The target is a DUF6036 family nucleotidyltransferase from Arthrobacter.

Target sequence: MAEEFHLDDAMGLLAELGRRLAAEGIHADVHLVGGVAVMLSGSRRRTTRDVDASYAPKEAVEQVAAAMAKDLDLPEDWLNDRARAFIPDGVRWVAVDVGWENAGLKLGRADDESLLAMKMAAERDSDIPDIAFLSSKLEVDDAAEIVAVAYRIYGEDSIPLSGDPDDYLIVAEEALAKARLPEARPPSA

Starting nanobody, numbered sequentially like the target: QVQLVESGGGLVQAGDSLRLSCAASGRTLLRYAVAWFRQAPGKEREFVAAIKVLSGSTYYADSVRGRFTISKDNAKNTVNLRMNSLKSEDTAIYYCAARNKLGSGFSTDESSYDYWGQGTQVTVSS

Predicted complex (target, then binder):
């Protein structure tokens, strides 16, 4: 089985990245998407396979991440920006409040609406639990409104949302059915 | 490929504190989960405490929770066990063990650990 990260593992890797960047006098922005971002939003999702992000400066971040992969025996792509082309123009970033004593890394994540839009655009059965969690947290209980959030964030003519609108509605309806089950509800504040 | 050496054992009185150290060489402990096990005379080896070195997350056996503290020093590549309020029941050989599996939960099963130190004796007199 491929190695999977719990949230604490992913955050530990990001802290070490920041420490190494700081040691080289480098300041980076890392904006999380995907599974780590959903876990930070409060999902009961337990693991993820990688840390999916948009980051700058790209070359410096990737050089340090590659050194970490060798030193810690991690997959070469434990940190990657493969989703960058699918990040919507309308994405909103929120700060991730970390207690680290380093200056090498500023951490953010896609907000809940942006994450919902990205999960909708992916159209994968494996994303239904994340869509259910996010729609419940956002208190969106109408399939057409879930789809409207995706079109609002991406824009009507976006390449990532170029599929059949009826297929997006089917996905949204399945996620709403799942969101009404108790295990999908976000934890109380 | 990682080698572990325990130190800090000795003879102490009940109620005293003692600090064990587990020094690693060969590889950084950052990817490892490190645990302390102990074996009292005539008993099976039992789990004491563990730390995921990268994240700092810890887990304790019920018998030591609140009295023992596991910690790390990444600069020295060591894991430490601070033992407070020692009891005669804490008398044992204490072993440091490492599990090379990032992303796994904690394991109290000694067979899950790949690398072991030689042990250090802790004796708590009444």
């Amino acid at each position: 089985m491929a190695e999977e990260f719990h949230l604490d593992d992913a955050m530990g890797l990001l802290a070490e990245l920041g420490r190494r960047l700081a040691a080289e006098g480098i300041h980076a922005d890392v904006h999380l998407v995907g599974g780590v971002a959903v876990m930070l939003s409060g999902s009961r999702r337990r693991t993820t396979r990688d840390v999916d992000a948009s980051y700058a400066p790209k070359e410096a971040v990737e050089q340090v991440a590659a050194a970490m992969a060798k030193d810690l025996d991690l997959p070469e792509d434990w940190l990657n920006d493969r989703a960058r082309a699918f990040i919507p123009d309308g994405v909103r970033w929120v700060a991730v409040d970390v207690g680290w004593e380093n200056a090498g890394l500023k951490l953010g994540r896609a907000d809940d609406e942006s994450l919902l839009a990205m999960k909708m655009a992916a159209e994968r059965d494996s994303d239904i639990p994340d869509i259910a969690f996010l729609s419940s947290k956002l208190e969106v209980d109408d399939a057409a409104e879930i789809v409207a959030v995706a079109y609002r964030i991406y824009g009507e003519d976006s390449i990532p949302l170029s599929g059949d609108p009826d297929d997006y509605l089917i996905v949204a309806e399945e996620a709403l059915a799942k969101a009404r089950l108790p295990e999908a509800r976000p934890p109380s504040a | 490929q990682v080698q572990l050496v325990e130190s800090g054992g000795g003879l102490v009185q009940a109620g005293d504190s003692l600090r064990l150290s587990c020094a690693a060489s060969g590889r950084t402990l950052l990817r490892y989960a490190v645990a302390w096990f102990r074996q009292a005379p005539g008993k099976e080896r039992e789990f004491v405490a563990a730390i995921k070195v990268l994240s700092g997350s810890t887990y304790y056996a019920d018998s030591v929770r609140g009295r023992f503290t596991i910690s790390k020093d990444n600069a020295k590549n060591t894991v430490n066990l601070r033992m407070n309020s020692l009891k005669s029941e804490d008398t044992a050989i204490y072993y440091c063990a490492a599990r090379n599996k990032l992303g796994s939960g904690f394991s109290t099963d000694e067979s899950s650990y790949d690398y072991w130190g030689q042990g250090t004796q802790v004796t708590v007199s009444s």

Nothing here has been tested at the bench: the structures and all changes in binding are computer predictions.

## Step 1: Position 54

Problem: What happens on changing the binder's leucine 54 to isoleucine, in CDR2?

Solution: The variant outperforms the start in silico and becomes the running best. Both side chains rest against the target's helical Gly12 and Leu13, so isoleucine's branching may simply fit this nonpolar patch better. Elsewhere, binder Arg27 gains a hydrogen bond to the target's Asp71 backbone, Arg31 loses one to Asp73, and Leu102 trades Phe5 for Leu74.

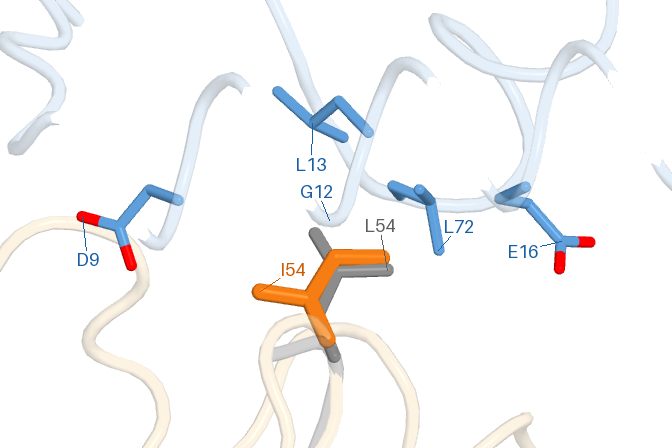
Leucine 54 (old, gray) to isoleucine (new, orange), with target residues in blue, including Gly12 and Leu13. Throughout, dashed lines are the polar contacts of just the one model drawn; the discussion ignores those that don't recur across predictions.

## Step 2: Positions 30, 55 and 57

Problem: How does the binder fare with leucine 30 to isoleucine in CDR1, plus serine 55 to glycine and serine 57 to arginine in CDR2?

Solution: It ranks far worse than the running best, with no reliable placement on the target. Leu30 had leaned on target Glu16 and Leu72, and both serines had hydrogen-bonded to Asp8. Losing those hydroxyls may matter, but no edit is tested alone.

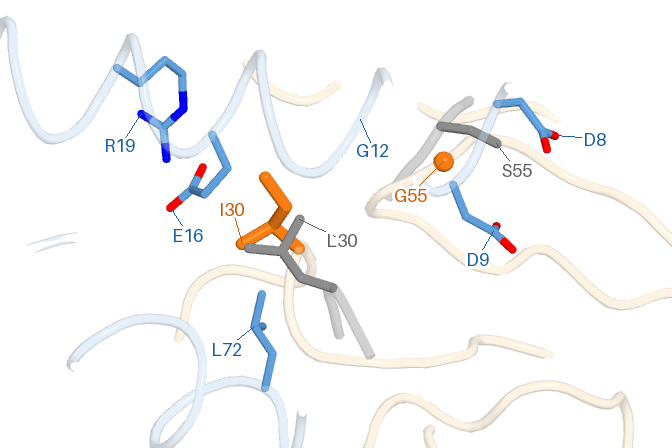
Leucine 30 to isoleucine and serine 55 to glycine, with target Asp8, Glu16 and Leu72.

## Step 3: Position 101

Problem: What does lysine 101 to alanine do in the binder's CDR3?

Solution: The design scores about level with the running best and is not kept. Neither residue holds a lasting contact with the target, which fits the result, though neighboring Leu102 slips off target Leu74.

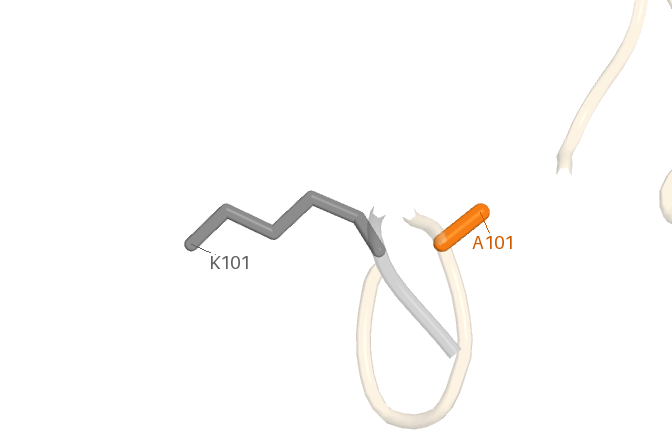
Lysine 101 to alanine, with no target residue near enough to draw.

## Step 4: Position 102

Problem: What is the effect of leucine 102 to phenylalanine, also in CDR3?

Solution: Predicted binding is essentially unchanged, so leucine stays. Leucine meets target Leu74, while the larger ring also reaches Phe5, Asp9 and Leu13, and binder Arg31 regains its bond to the Asp73 backbone. The contacts do not explain why this brings no gain.

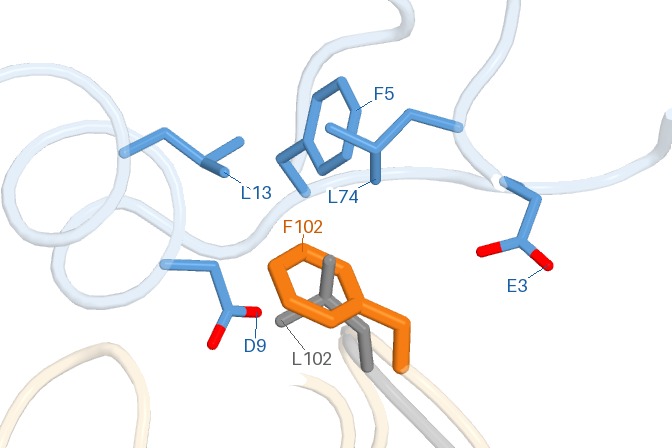
Leucine 102 to phenylalanine, with target Phe5, Asp9, Leu13 and Leu74.

## Step 5: Positions 30, 103 and 105

Problem: What follows from combining the binder's leucine 30 to lysine, glycine 103 to arginine and glycine 105 to asparagine?

Solution: This is a much poorer predicted binder than the running best, with no dependable pose, and is dropped. Gly103 had offered backbone hydrogen bonds to target His6 and Asp9, while Gly105 only grazed His6. Arginine could crowd that close approach, or lysine could suit target Leu72 less well than leucine; the effects cannot be separated.

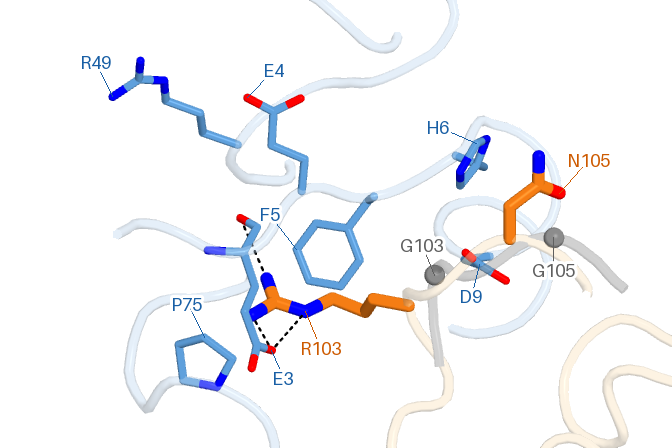
Glycine 103 to arginine and glycine 105 to asparagine, with target His6 and Asp9.

## Step 6: Position 28

Problem: How does threonine 28 to tryptophan play out in CDR1?

Solution: It underperforms the running best by a wide margin in silico. Threonine brushes target Asp71 and Leu72; tryptophan brushes only Asp71, and binder Arg27 loses its bond to that residue's backbone. The bulky ring may disturb the loop without finding a surface to cover.

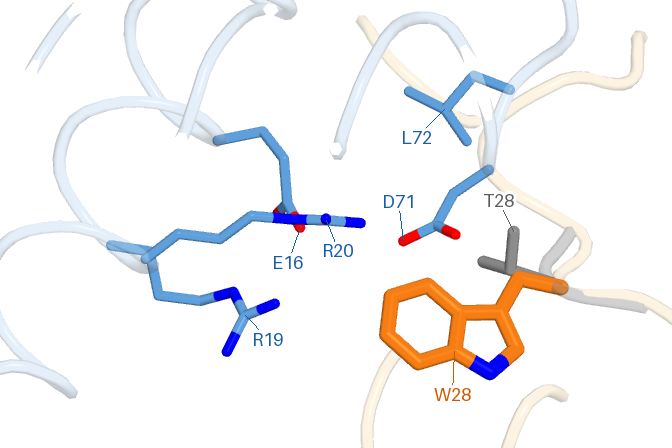
Threonine 28 to tryptophan, with target Asp71 and Leu72.

## Step 7: Position 102

Problem: What comes of changing the binder's leucine 102 to alanine?

Solution: The variant scores far below the running best, and its position on the target becomes uncertain. A methyl group probably cannot reach target Leu74 as leucine does. With step 4, this suggests the site needs a sizeable hydrophobic side chain.

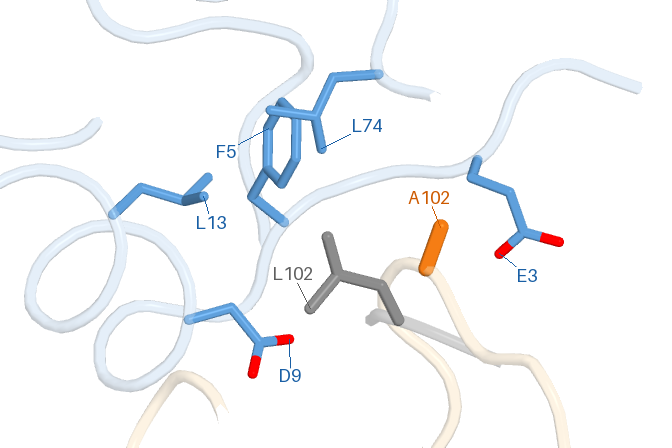
Leucine 102 to alanine, with target Phe5, Leu13 and Leu74.

## Step 8: Positions 30, 55 and 102

Problem: Where does the binder land with leucine 30 to tryptophan, serine 55 to arginine and leucine 102 to threonine?

Solution: It is expected to be a far weaker binder than the running best, and no convincing complex emerges. The original residues engaged target Glu16 and Leu72, Asp8, and Leu74, respectively. Shrinking position 102 echoes step 7, but any of the edits could contribute.

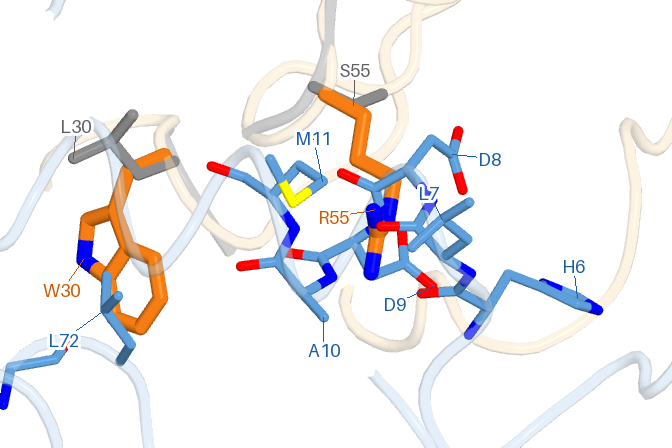
Leucine 30 to tryptophan and serine 55 to arginine, laid onto the earlier design's pose, with target Asp8 and Leu72.

## Step 9: Positions 102, 104 and 105

Problem: What do leucine 102 to phenylalanine, serine 104 to threonine and glycine 105 to aspartate do together in CDR3?

Solution: The trio ranks better and becomes the running best. Phe102 adds target Glu3, Phe5 and Asp9 to leucine's Leu74 contact, while Thr104 skims His6 just as serine did. Position 105 goes from grazing His6 to a salt bridge with target Arg46. Binder Arg31 also bonds to the Asp73 backbone again, and Lys52 nestles against Asp8. Since phenylalanine alone was neutral, the new charge pair is a plausible contributor, though it is never isolated.

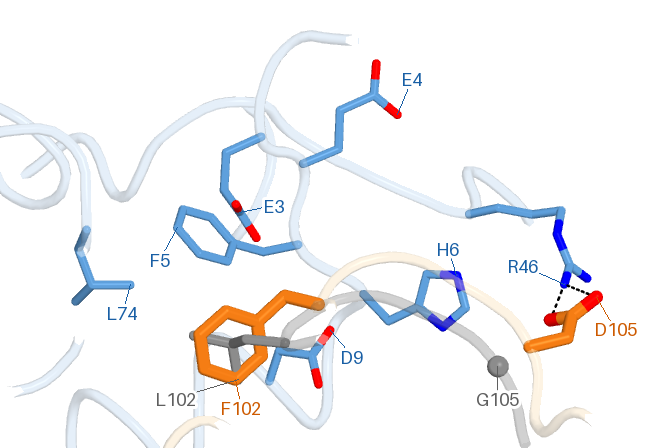
Leucine 102 to phenylalanine and glycine 105 to aspartate, with target Phe5, Arg46 and Leu74.

## Step 10: Position 102

Problem: How does the binder respond to phenylalanine 102 to methionine?

Solution: It scores below the running best, so phenylalanine stays. Methionine keeps target Phe5, Asp9 and Leu74 but swaps Glu3 for Leu13, and binder Lys52 sits less snugly against Asp8. Such modest shifts leave the cause unclear.

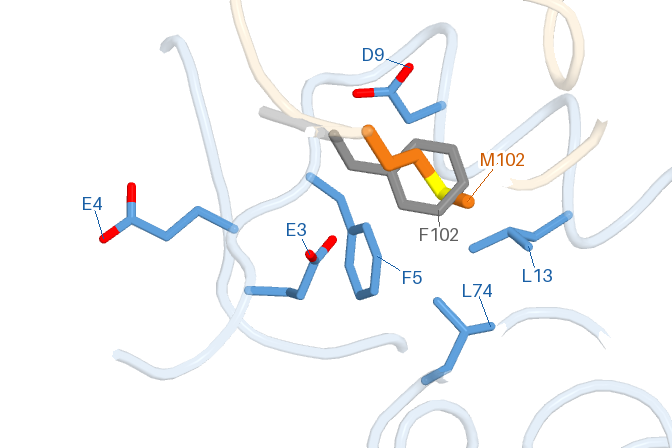
Phenylalanine 102 to methionine, with target Glu3, Phe5, Leu13 and Leu74.

## Step 11: Position 101

Problem: What does lysine 101 to alanine do in a binder carrying step 9's edits?

Solution: The result is a better predicted binder and the new running best. Lysine has no stable partner, alanine just touches target Asp9, and binder Gly103 loses its backbone bond to His6. These contacts do not account for the gain, but the contrast with step 3 suggests the effect depends on the surrounding loop.

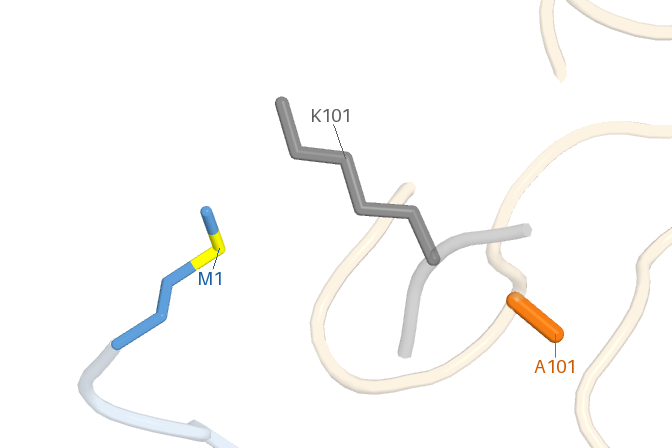
Lysine 101 to alanine, with target Met1.

## Step 12: Positions 31, 52 and 103

Problem: What is the outcome of the binder's arginine 31 to glycine, lysine 52 to alanine and glycine 103 to leucine?

Solution: The design ranks far worse than the running best. Arg31 had formed a salt bridge with target Glu3, bonded to the Leu72 and Asp73 backbones and lain against Leu72; glycine only grazes Leu72. Ala52 gives up lysine's salt bridges to Asp8 and Asp9. Leu103 merely brushes His6 and Asp9, losing glycine's backbone bonds to Glu4 and Asp9, and binder Ser55 lets go of Asp8. Removing positive charges from beside an acidic surface is probably costly, but blame cannot be apportioned.

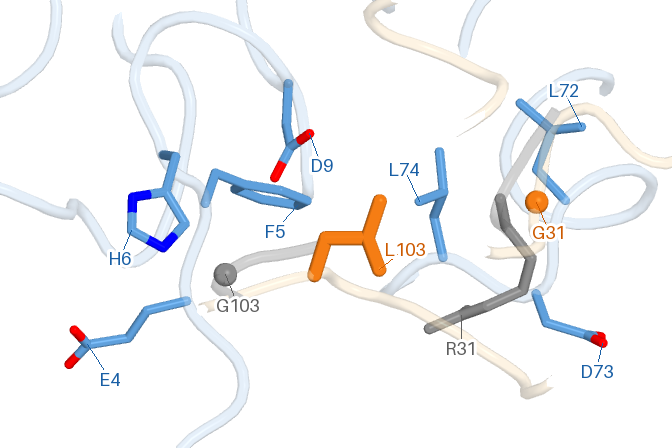
Arginine 31 to glycine and glycine 103 to leucine, with target Glu4, Asp9, Leu72 and Asp73.

## Step 13: Position 102

Problem: With Ala101 in the binder, what does phenylalanine 102 to methionine do?

Solution: It roughly ties the running best in silico and is not adopted. Both residues contact target Phe5, Asp9 and Leu74, and methionine adds Leu13. Hydrophobic bulk seems to matter more here than an aromatic ring, although step 10 shows the two are not always interchangeable.

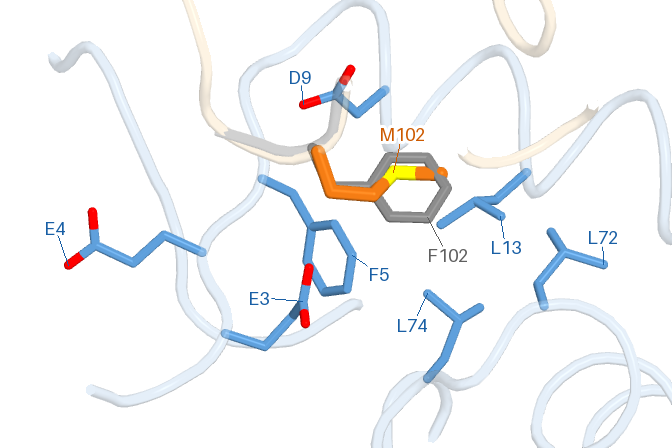
Phenylalanine 102 to methionine, with target Phe5, Asp9, Leu13 and Leu74.

## Step 14: Position 103

Problem: How does the binder's glycine 103 to asparagine fare?

Solution: Predicted binding is much weaker than for the running best. Asparagine keeps the backbone bond to target Asp9 but presses against Glu4 in place of glycine's backbone-to-backbone hydrogen bond. Binder Arg31 also stops lying against Leu72. A side chain here may hold the two backbones apart.

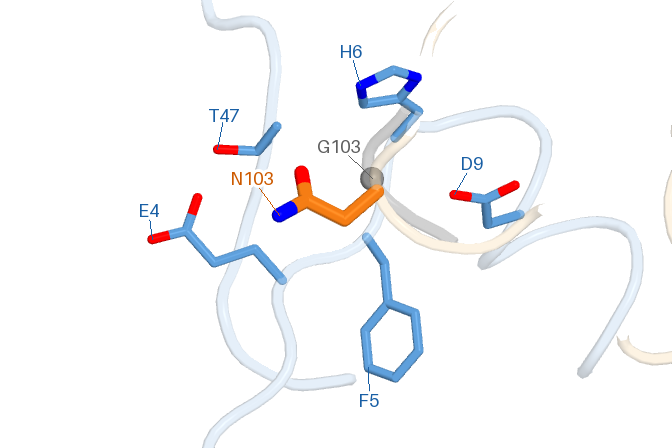
Glycine 103 to asparagine, with target Glu4 and Asp9.

## Step 15: Position 103

Problem: What about the binder's glycine 103 to tyrosine?

Solution: It scores far below the running best and is discarded. The ring lies against target Glu3, Glu4 and Phe5, but both of glycine's backbone bonds disappear. Binder Arg31 moves its salt bridge from Glu3 to Asp73, Lys52 loses its bridge to Asp8, and Phe102 leaves Phe5, while Asp105 gains a hydrogen bond to His6. The added bulk appears to unsettle the wider interface.

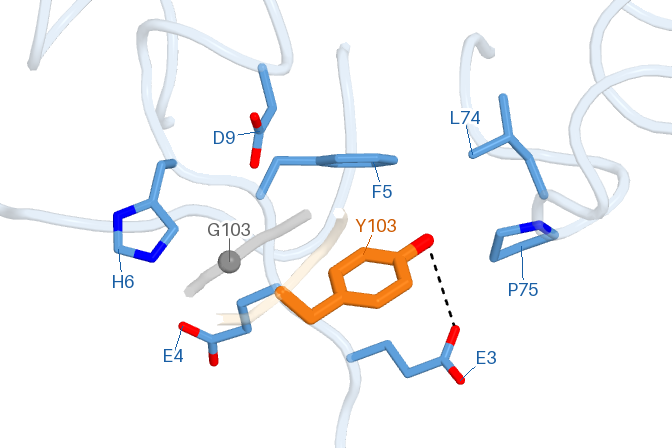
Glycine 103 to tyrosine, with target Glu3, Glu4 and Phe5.

## What this target wants

The overall best design comes from step 11 and carries Ile54, Ala101, Phe102, Thr104 and Asp105. It ranks far better than the start, with a confidently predicted interface.

Final sequence: QVQLVESGGGLVQAGDSLRLSCAASGRTLLRYAVAWFRQAPGKEREFVAAIKVISGSTYYADSVRGRFTISKDNAKNTVNLRMNSLKSEDTAIYYCAARNAFGTDFSTDESSYDYWGQGTQVTVSS

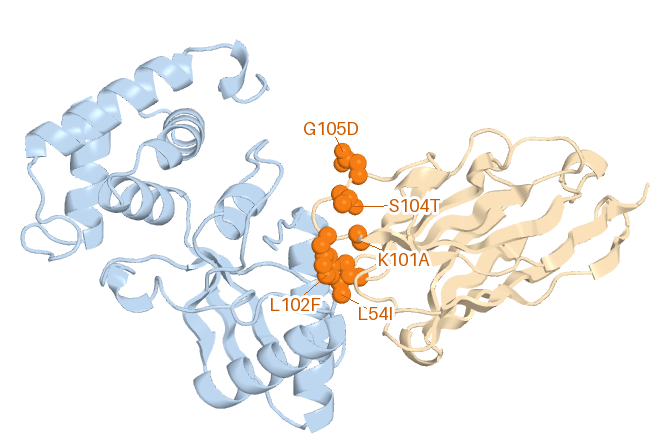
The final complex, with the target pale blue, the binder pale orange and side chains that differ from the start as orange spheres.

The predictions favor a binder that complements a largely acidic surface: Arg31 pairs with target Glu3, Lys52 with Asp8 and Asp9, and Ser55 and Ser57 hydrogen-bond to Asp8. Asp105 supplies the opposite charge for target Arg46, and Thr104's backbone bonds to His6. These positions changed only in groups, so their individual worth is inferred.

They also favor hydrophobic side chains between the polar contacts: Leu30 on target Leu72, Ile54 on Gly12 and Leu13, and a large residue such as Phe102 on Phe5 and Leu74. Alanine at 101 helps in the edited CDR3, and glycine at 103 appears to let the loop bond closely to target Glu4 and Asp9.

The predictions argue against adding a side chain at 103, shrinking 102 or placing tryptophan at 28, and, less directly, against stripping the charges and hydroxyls that face the target's acidic residues.